# Side-chain swaps in a minibinder against a bacterial peptidoglycan-associated protein

Target, the peptidoglycan-associated protein or a domain of it: MTTTSEKDRLAREQALIDESARQEKFRREEEGRLAGVSERTGADTRISQRAFMSEDVYFSYDSAALSSNAQDALRRKAEWMQNHPNVSVIIEGHCDERGTNAYNMALGDRRAESAKAFLVNLGIPRSRMTTISYGEESPAVPSHNESAWARNRRAHFVTE

Starting binder, 64 residues: DRRRRIRRIRRLLAMLKDQYRILAAALAASDDDDGDRTKVIRRALERNARRSKELARELREVLA

This is the structural model for those sequences.
């Protein structure tokens, strides 16, 4: 079923996903520190929104399944959205470049819908979330290597 | 505000229109109706149509 080479590839891919999650956590902690400093002003909301949008949800190759790290990120998204009930979001699904454009458009759609479905199960109303796919057309990192591809397999949240 | 919402809905509808063409062309070119990748594309096409209809209705309501 899975070859030794494929097992090695999947292990490296998971390690890159974990690294991306750690990098995103560090970035979010830094942005949270800044938000805490200005929490008492109207600027707090804009800083908090930027921190919210900067944390992406990551996926394994050719998958829309939610890992435990992805679920943790989505729980943080849900908590933020519950604390900001007048904010709606666009969930943008993204893929790395491998595969056809049409397939990746569909996979990006699945990724955005998976994230939306998880948030619905956490109590976020469907009407606050719109999904759209970018497929492979808007990479976060345009390089052609595993590190870049791991950063590109993501759902990105934009507040409205 | 209302203007920003209108612009966003129009942008999303334009994206969905372009994506519909891409997905439909791929589905029409497929010779494996029951393949896993073909099923993924078909579901995305169906969701695209539903989402487009919902956004078009929302736009009409905002413009009214």
């Amino acid at each position: 079923m899975t070859t030794t080479s494929e097992k090695d590839r999947l292990a490296r891919e998971q390690a890159l996903i974990d690294e991306s999650a750690r990098q995103e956590k560090f970035r979010r902690e830094e942005e949270g520190r800044l938000a805490g400093v200005s929490e008492r002003t109207g600027a707090d909301t804009r800083i908090s929104q930027r921190a919210f949008m900067s944390e992406d949800v990551y996926f394994s190759y050719d998958s829309a399944a939610l890992s435990s790290n992805a679920q943790d990120a989505l729980r943080r998204k849900a908590e933020w959205m519950q604390n900001h009930p007048n904010v709606s979001v666009i969930i943008e699904g993204h893929c790395d470049e491998r595969g056809t454009n049409a397939y990746n458009m569909a996979l990006g759609d699945r990724r955005a819908e998976s994230a939306k479905a998880f948030l619905v199960n956490l109590g976020i109303p469907r009407s606050r979330m719109t999904t759209i796919s970018y497929g492979e057309e808007s990479p976060a990192v345009p390089s052609h290597n595993e590190s870049a591809w791991a950063r590109n397999r993501r759902a990105h949240f934009v507040t409205e | 505000d209302r203007r920003r919402r209108i612009r966003r809905i129009r942008r999303l509808l334009a994206m969905l229109k372009d994506q519909y063409r891409i997905l439909a062309a791929a589905l029409a070119a497929s010779d494996d109706d029951d393949g896993d990748r073909t099923k993924v594309i078909r579901r995305a096409l169906e969701r695209n149509a539903r989402r487009s209809k919902e956004l078009a209705r929302e736009l009409r309501e905002v413009l009214a």

The site spans a target helix, including Ala102 to Glu113, and the neighboring sheet, including Ile90 and Ile132. The binder's first helix runs across the sheet and reaches the target helix, while its second lies along that helix. All structures and binding effects here are computed, and none is measured. Each round applies its swaps to the best design so far and is compared with it.

## Along the target helix

In round 1, with isoleucine in place of Val40 and proline in place of Ala44, predicted affinity falls sharply. No reliable complex emerges. The original residues, both on the second helix, share target Ala106, with Val40 also meeting Tyr103 and Arg110, and Ala44 meeting Asp109. Proline lacks the amide hydrogen a helix needs and is the likelier culprit, though isoleucine could also crowd the site.

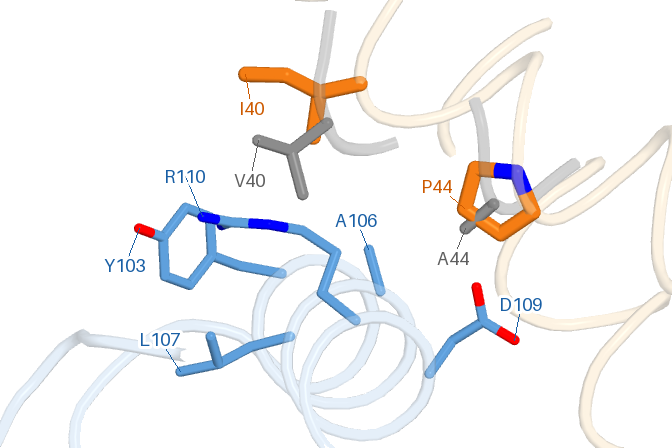
Isoleucine 40 and proline 44 near target Tyr103, Ala106, Asp109 and Arg110, with old side chains gray, new ones orange and target residues blue. The close-ups each come from a single predicted structure, whose polar contacts are dashed; the text follows the consensus of the predictions, so the two can differ.

For round 2, calculations indicate that isoleucine in place of Leu16, alanine in place of Leu23 and serine in place of Ala26 strongly disfavor complex formation. The binder's placement becomes uncertain. Originally Leu16 rests on target Ile132, Leu23 covers Ala106, and Ala26 grazes Ala102. Shortening residue 23 plausibly removes useful nonpolar surface, but the swaps cannot be separated.

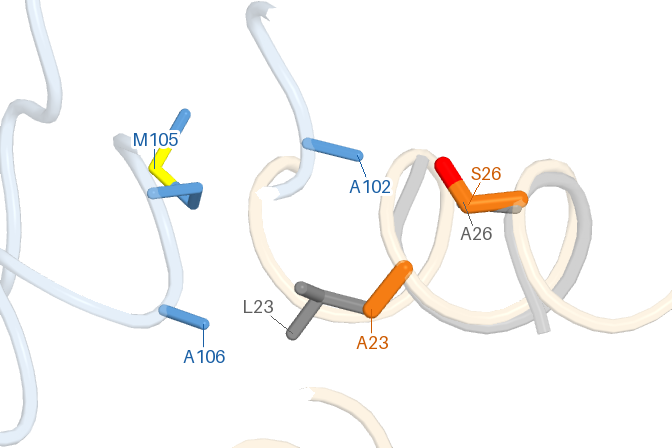
Alanine 23 and serine 26, overlaid on the earlier pose, near target Ala102, Met105 and Ala106.

Round 3 puts phenylalanine in place of Ala26, arginine in place of Ala44 and alanine in place of Arg47, making the binder far inferior in predicted binding. No dependable pose results. Large side chains replace alanines close to the target helix, and residue 47 can no longer form its salt bridge to target Asp109. Crowding and lost charge pairing may both contribute.

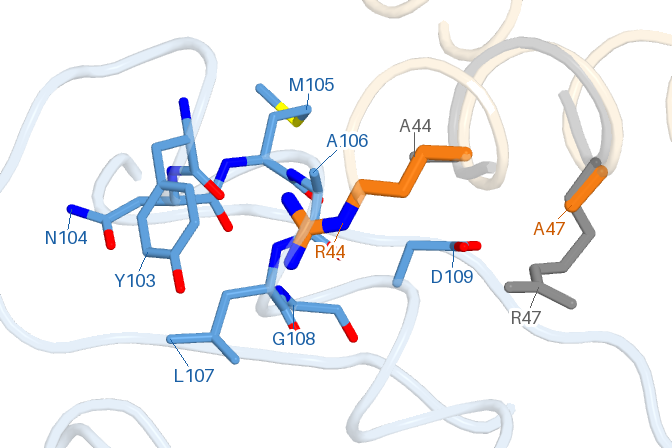
Arginine 44 and alanine 47, overlaid on the earlier pose, beside target Tyr103 through Asp109.

The round 4 variant, with leucine in place of Ile41 and phenylalanine in place of Arg51, is predicted to bind much more weakly. Its position on the target is unresolved. Ile41 normally leans on target Tyr103, and Arg51 pairs with Glu113. An uncharged ring seems poorly suited to that acidic neighborhood, although the reshaped residue 41 may matter too.

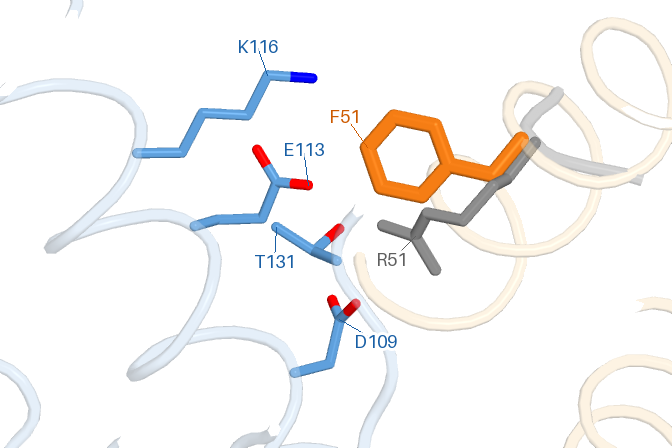
Phenylalanine 51, overlaid on the earlier pose, near target Asp109, Glu113, Lys116 and Thr131.

Given leucine in place of Ile22 and lysine in place of Arg37 in round 5, the binder is expected to bind better. Ile22 meets only target Ala102, whereas leucine, which branches farther from the backbone, also reaches Asn101 and Met105. Lys37 stays against target Tyr103 but gives up arginine's salt bridge to target Asp62. The broader packing at 22 is a plausible, though not isolated, source of the gain. Both swaps carry forward.

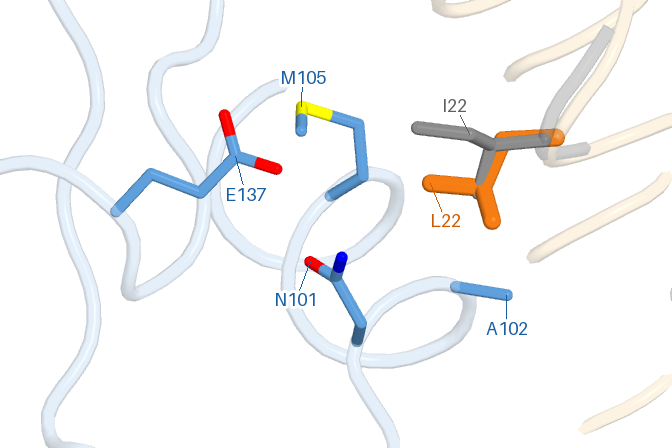
Leucine 22 among target Asn101, Ala102, Met105 and Glu137.

## Where the helix meets the sheet

In round 6, with arginine in place of Leu23, asparagine in place of Ala26 and isoleucine in place of Leu55, computed affinity drops steeply. The complex is no longer well defined. Ala26 and Leu55 only brush target Ala102 and Thr130, respectively, while Leu23 sits on Ala106. Bringing a charge to that nonpolar spot may be costly.

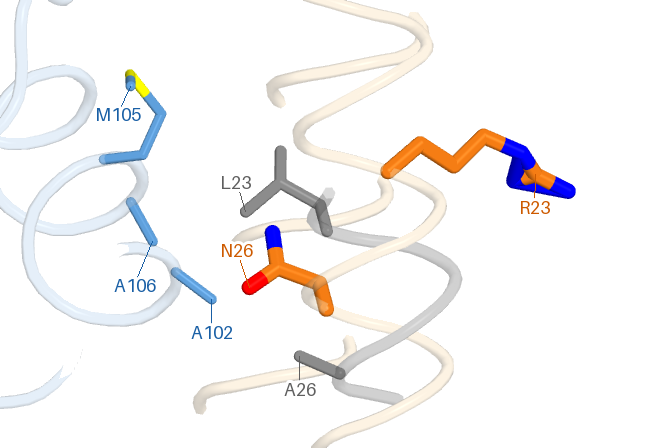
Arginine 23 and asparagine 26, overlaid on the earlier pose, near target Ala102, Met105 and Ala106.

For round 7, calculations indicate that tyrosine in place of Leu23, glutamate in place of Arg43 and lysine in place of Arg51 favor complex formation. Tyrosine keeps the contact with target Ala106, extends over Met105 and hydrogen-bonds to its backbone. Residue 43, previously without a steady partner, forms a salt bridge with target Arg110.

Arg51 by this stage only skims target Glu113 and Thr131, whereas Lys51 pairs with Asp109 and hydrogen-bonds to the side chain and backbone of Thr131. Binder Ile41 also gains target Ala102. Every swap adds interactions, so the credit cannot be assigned to one, and all three carry forward.

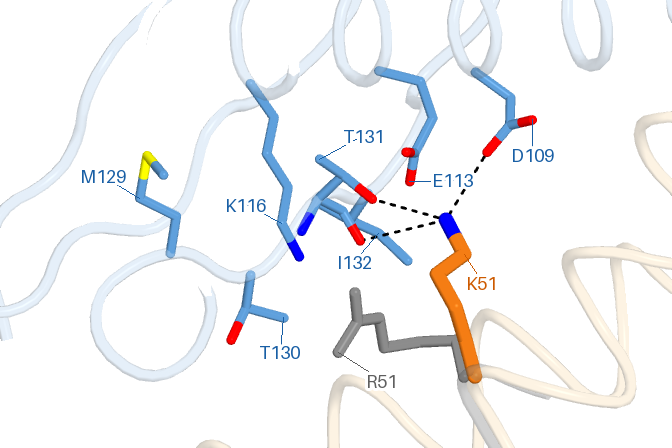
Lysine 51 near target Asp109, Glu113, Thr131 and Ile132.

## The first helix and its strand contacts

Round 8 puts glutamate in place of Arg3, isoleucine in place of Arg8 and histidine in place of Gln19, leaving the binder far inferior in modelled binding. No trustworthy pose is found. In the best design so far, Arg3 has no steady target partner, Arg8 lies against target Ile90 and pairs with Glu160, and Gln19 touches Met105 and hydrogen-bonds to the Ser133 backbone. This round alone cannot say which change matters.

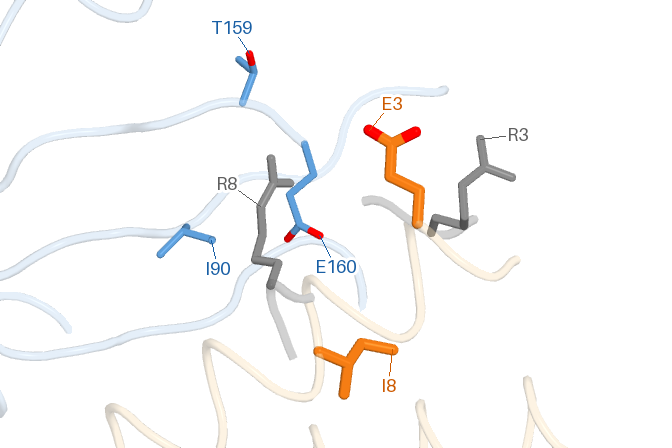
Isoleucine 8 and glutamate 3, overlaid on the earlier pose, with target Ile90, Thr159 and Glu160.

The round 9 variant, with histidine in place of Gln19, threonine in place of Ser52 and leucine in place of Val62, is predicted to bind about equally well. Histidine preserves glutamine's Met105 contact and backbone hydrogen bond, adding packing against target Ile132 and Ser133. Binder residues 52 and 62 remain unengaged, while Arg5 picks up a salt bridge to target Glu160. The extra contacts bring no clear benefit, and the swaps are not kept.

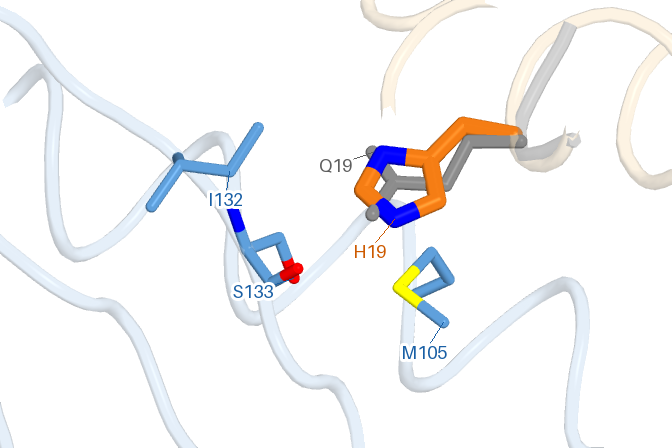
Histidine 19 beside target Met105, Ile132 and Ser133.

Given histidine in place of Gln19, lysine in place of Ala49 and alanine in place of Glu61 in round 10, the binder is expected to bind much as before. Histidine repeats its contacts, and residues 49 and 61 have no lasting target partner before or after. Histidine thus appears an adequate substitute for glutamine, and is unlikely to explain round 8 by itself. The round 7 design stands.

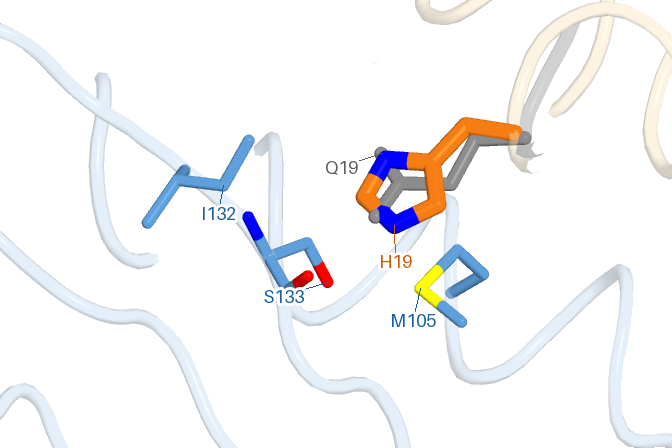
Histidine 19 with target Met105, Ile132 and Ser133.

## Packing across both binder helices

In round 11, with lysine in place of Arg8, glutamine in place of Tyr23 and methionine in place of Ile41, predicted affinity falls substantially. Lys8 keeps the charge but holds neither target Ile90 nor Glu160. Gln23 loses tyrosine's hydrogen bond and its packing on Met105 and Ala106. Met41 retains target Ala102 but trades Tyr103 for Ala106. The loss of aromatic cover at 23 is one reasonable explanation among several.

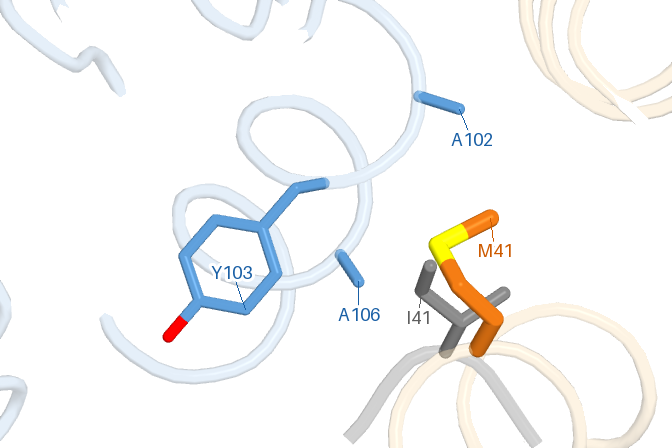
Methionine 41 near target Ala102, Tyr103 and Ala106.

For round 12, calculations indicate that leucine in place of Arg8, valine in place of Leu22 and methionine in place of Ile41 heavily disfavor complex formation. The pose is unreliable. Leucine cannot pair with target Glu160, and valine is probably too short to span Asn101, Ala102 and Met105. Methionine at 41 again accompanies a large loss, though never as the only swap.

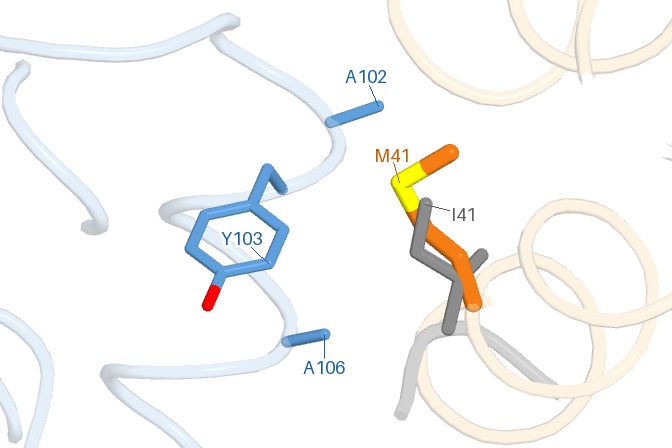
Methionine 41 with target Ala102, Tyr103 and Ala106.

Round 13 puts valine in place of Leu12, leucine in place of Met15 and tyrosine in place of Gln19, rendering the binder markedly inferior in predicted binding. No convincing complex forms. Leu12 and Met15 ordinarily cover target Ile132, with Met15 also reaching Tyr134. Shorter side chains may loosen this cluster, and tyrosine may be too long for the Ser133 hydrogen bond that glutamine and histidine make.

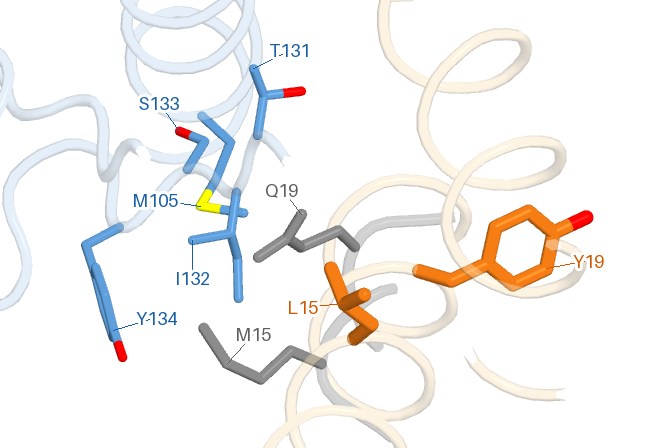
Leucine 15 and tyrosine 19 near target Met105 and Thr131 through Tyr134.

The round 14 variant, with leucine in place of Tyr23 and isoleucine in place of Ala44, is predicted to bind far more weakly. Leu23 touches target Met105 but loses Ala106 and the hydrogen bond. Ile44 adds Asp109 to its Ala106 contact. Elsewhere, binder Leu12 and Leu16 leave target Ile132, Leu12 replaces Arg8 against Ile90, and Ala26 settles on Ala102. Since earlier designs accommodate leucine at 23, bulk at 44 may be shifting the whole binder.

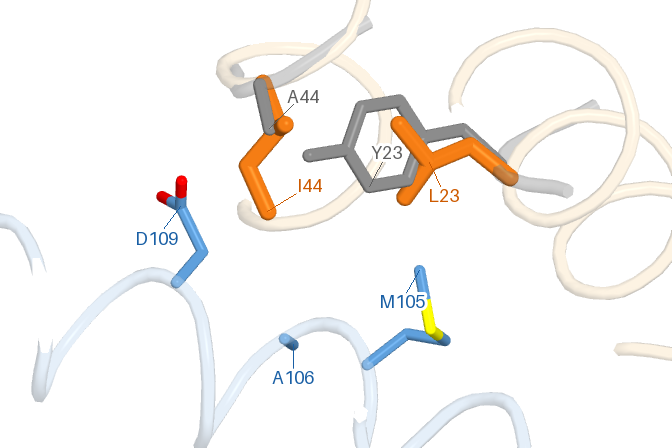
Leucine 23 and isoleucine 44 near target Met105, Ala106 and Asp109, with the old binder overlaid on the new pose.

## Charged positions around the rim

Given lysine in place of Arg5 and glutamate in place of Lys37 in round 15, the binder is expected to bind about the same. Neither residue at 5 engages the target steadily. Glu37 lies against target Tyr103 as lysine does, suggesting that this contact relies on the side chain's carbon stem more than its charge. Neither swap is retained.

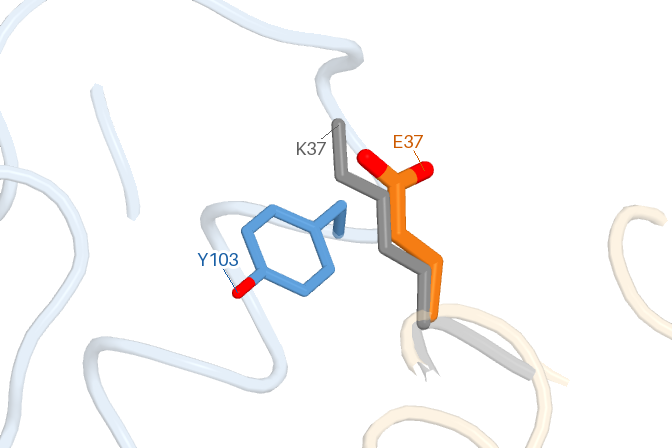
Glutamate 37 beside target Tyr103.

In round 16, with isoleucine in place of Arg8 and lysine in place of Ala49, computed affinity holds steady. Ile8 touches target Glu160 but loses Ile90 and the salt bridge, and residue 49 remains unengaged. Binder Arg5 now pairs with Glu160, perhaps compensating. Arg8 is therefore replaceable here, which points to glutamate at 3, or the combination of swaps, as the problem in round 8. The best design so far is unchanged.

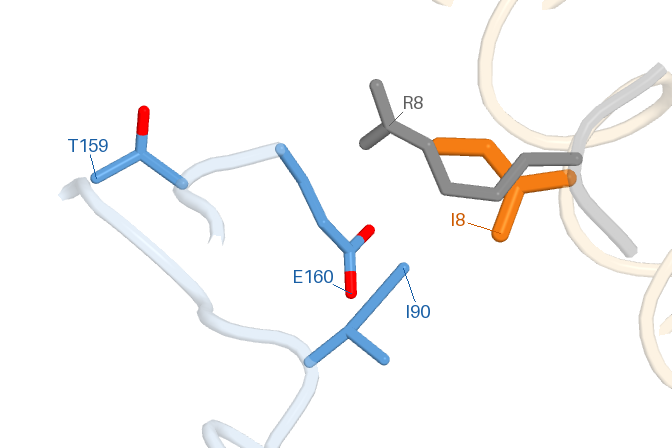
Isoleucine 8 near target Ile90, Thr159 and Glu160.

For round 17, calculations indicate that tyrosine in place of Arg8, phenylalanine in place of Glu43 and tyrosine in place of Arg47 greatly disfavor complex formation. The binder has no well-determined position. The original residues pair with target Glu160, Arg110 and Asp109, respectively, and neutral rings cannot supply those salt bridges. Given round 16, the swaps at 43 and 47 are the stronger suspects, although tyrosine's bulk at 8 may contribute.

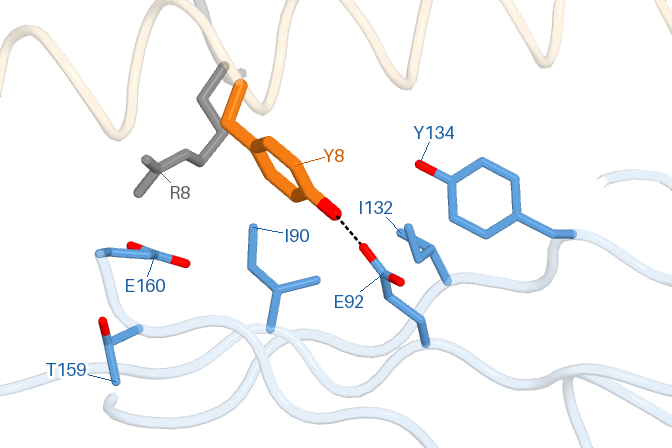
Tyrosine 8 near target Ile90, Glu92, Ile132, Tyr134 and Glu160.

## The interface as a whole

The best design overall comes from round 7 and carries Leu22, Tyr23, Lys37, Glu43 and Lys51. Its modelled interface is confident, and it is predicted to bind far better than the starting binder.

Final binder: DRRRRIRRIRRLLAMLKDQYRLYAAALAASDDDDGDKTKVIREALERNARKSKELARELREVLA

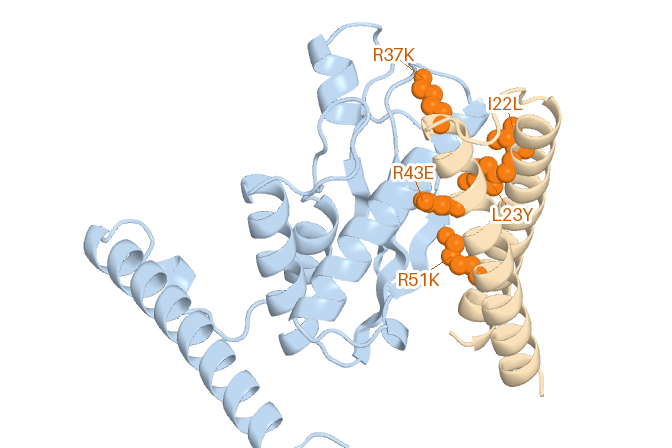
The final complex, with the target pale blue, the binder pale orange and side chains that differ from the start as orange spheres.

The predictions favor a nonpolar core, with binder Leu12, Met15 and Leu16 over target Ile132, Leu22 reaching Met105, and Val40 and Ile41 against Tyr103. Position 23 suits tyrosine, which covers target Met105 and Ala106 while donating a hydrogen bond, and position 44 suits a small alanine facing Ala106. Glutamine or histidine at 19 satisfies the target's Ser133 backbone.

Around this core, they favor complementary charges: binder Glu43 opposite target Arg110, Arg47 and Lys51 opposite Asp109, and an arginine at 8 or 5 near Glu160. Position 37 accepts either charge, and the tested swaps at 49, 52, 61 and 62 make little difference.

Although the evidence comes from combined swaps, the predictions argue against proline or bulk at 44, small or strongly polar residues at 23, shorter side chains at 12, 15 and 22, reshaping Ile41, and neutral rings in place of the charges at 43, 47 and 51.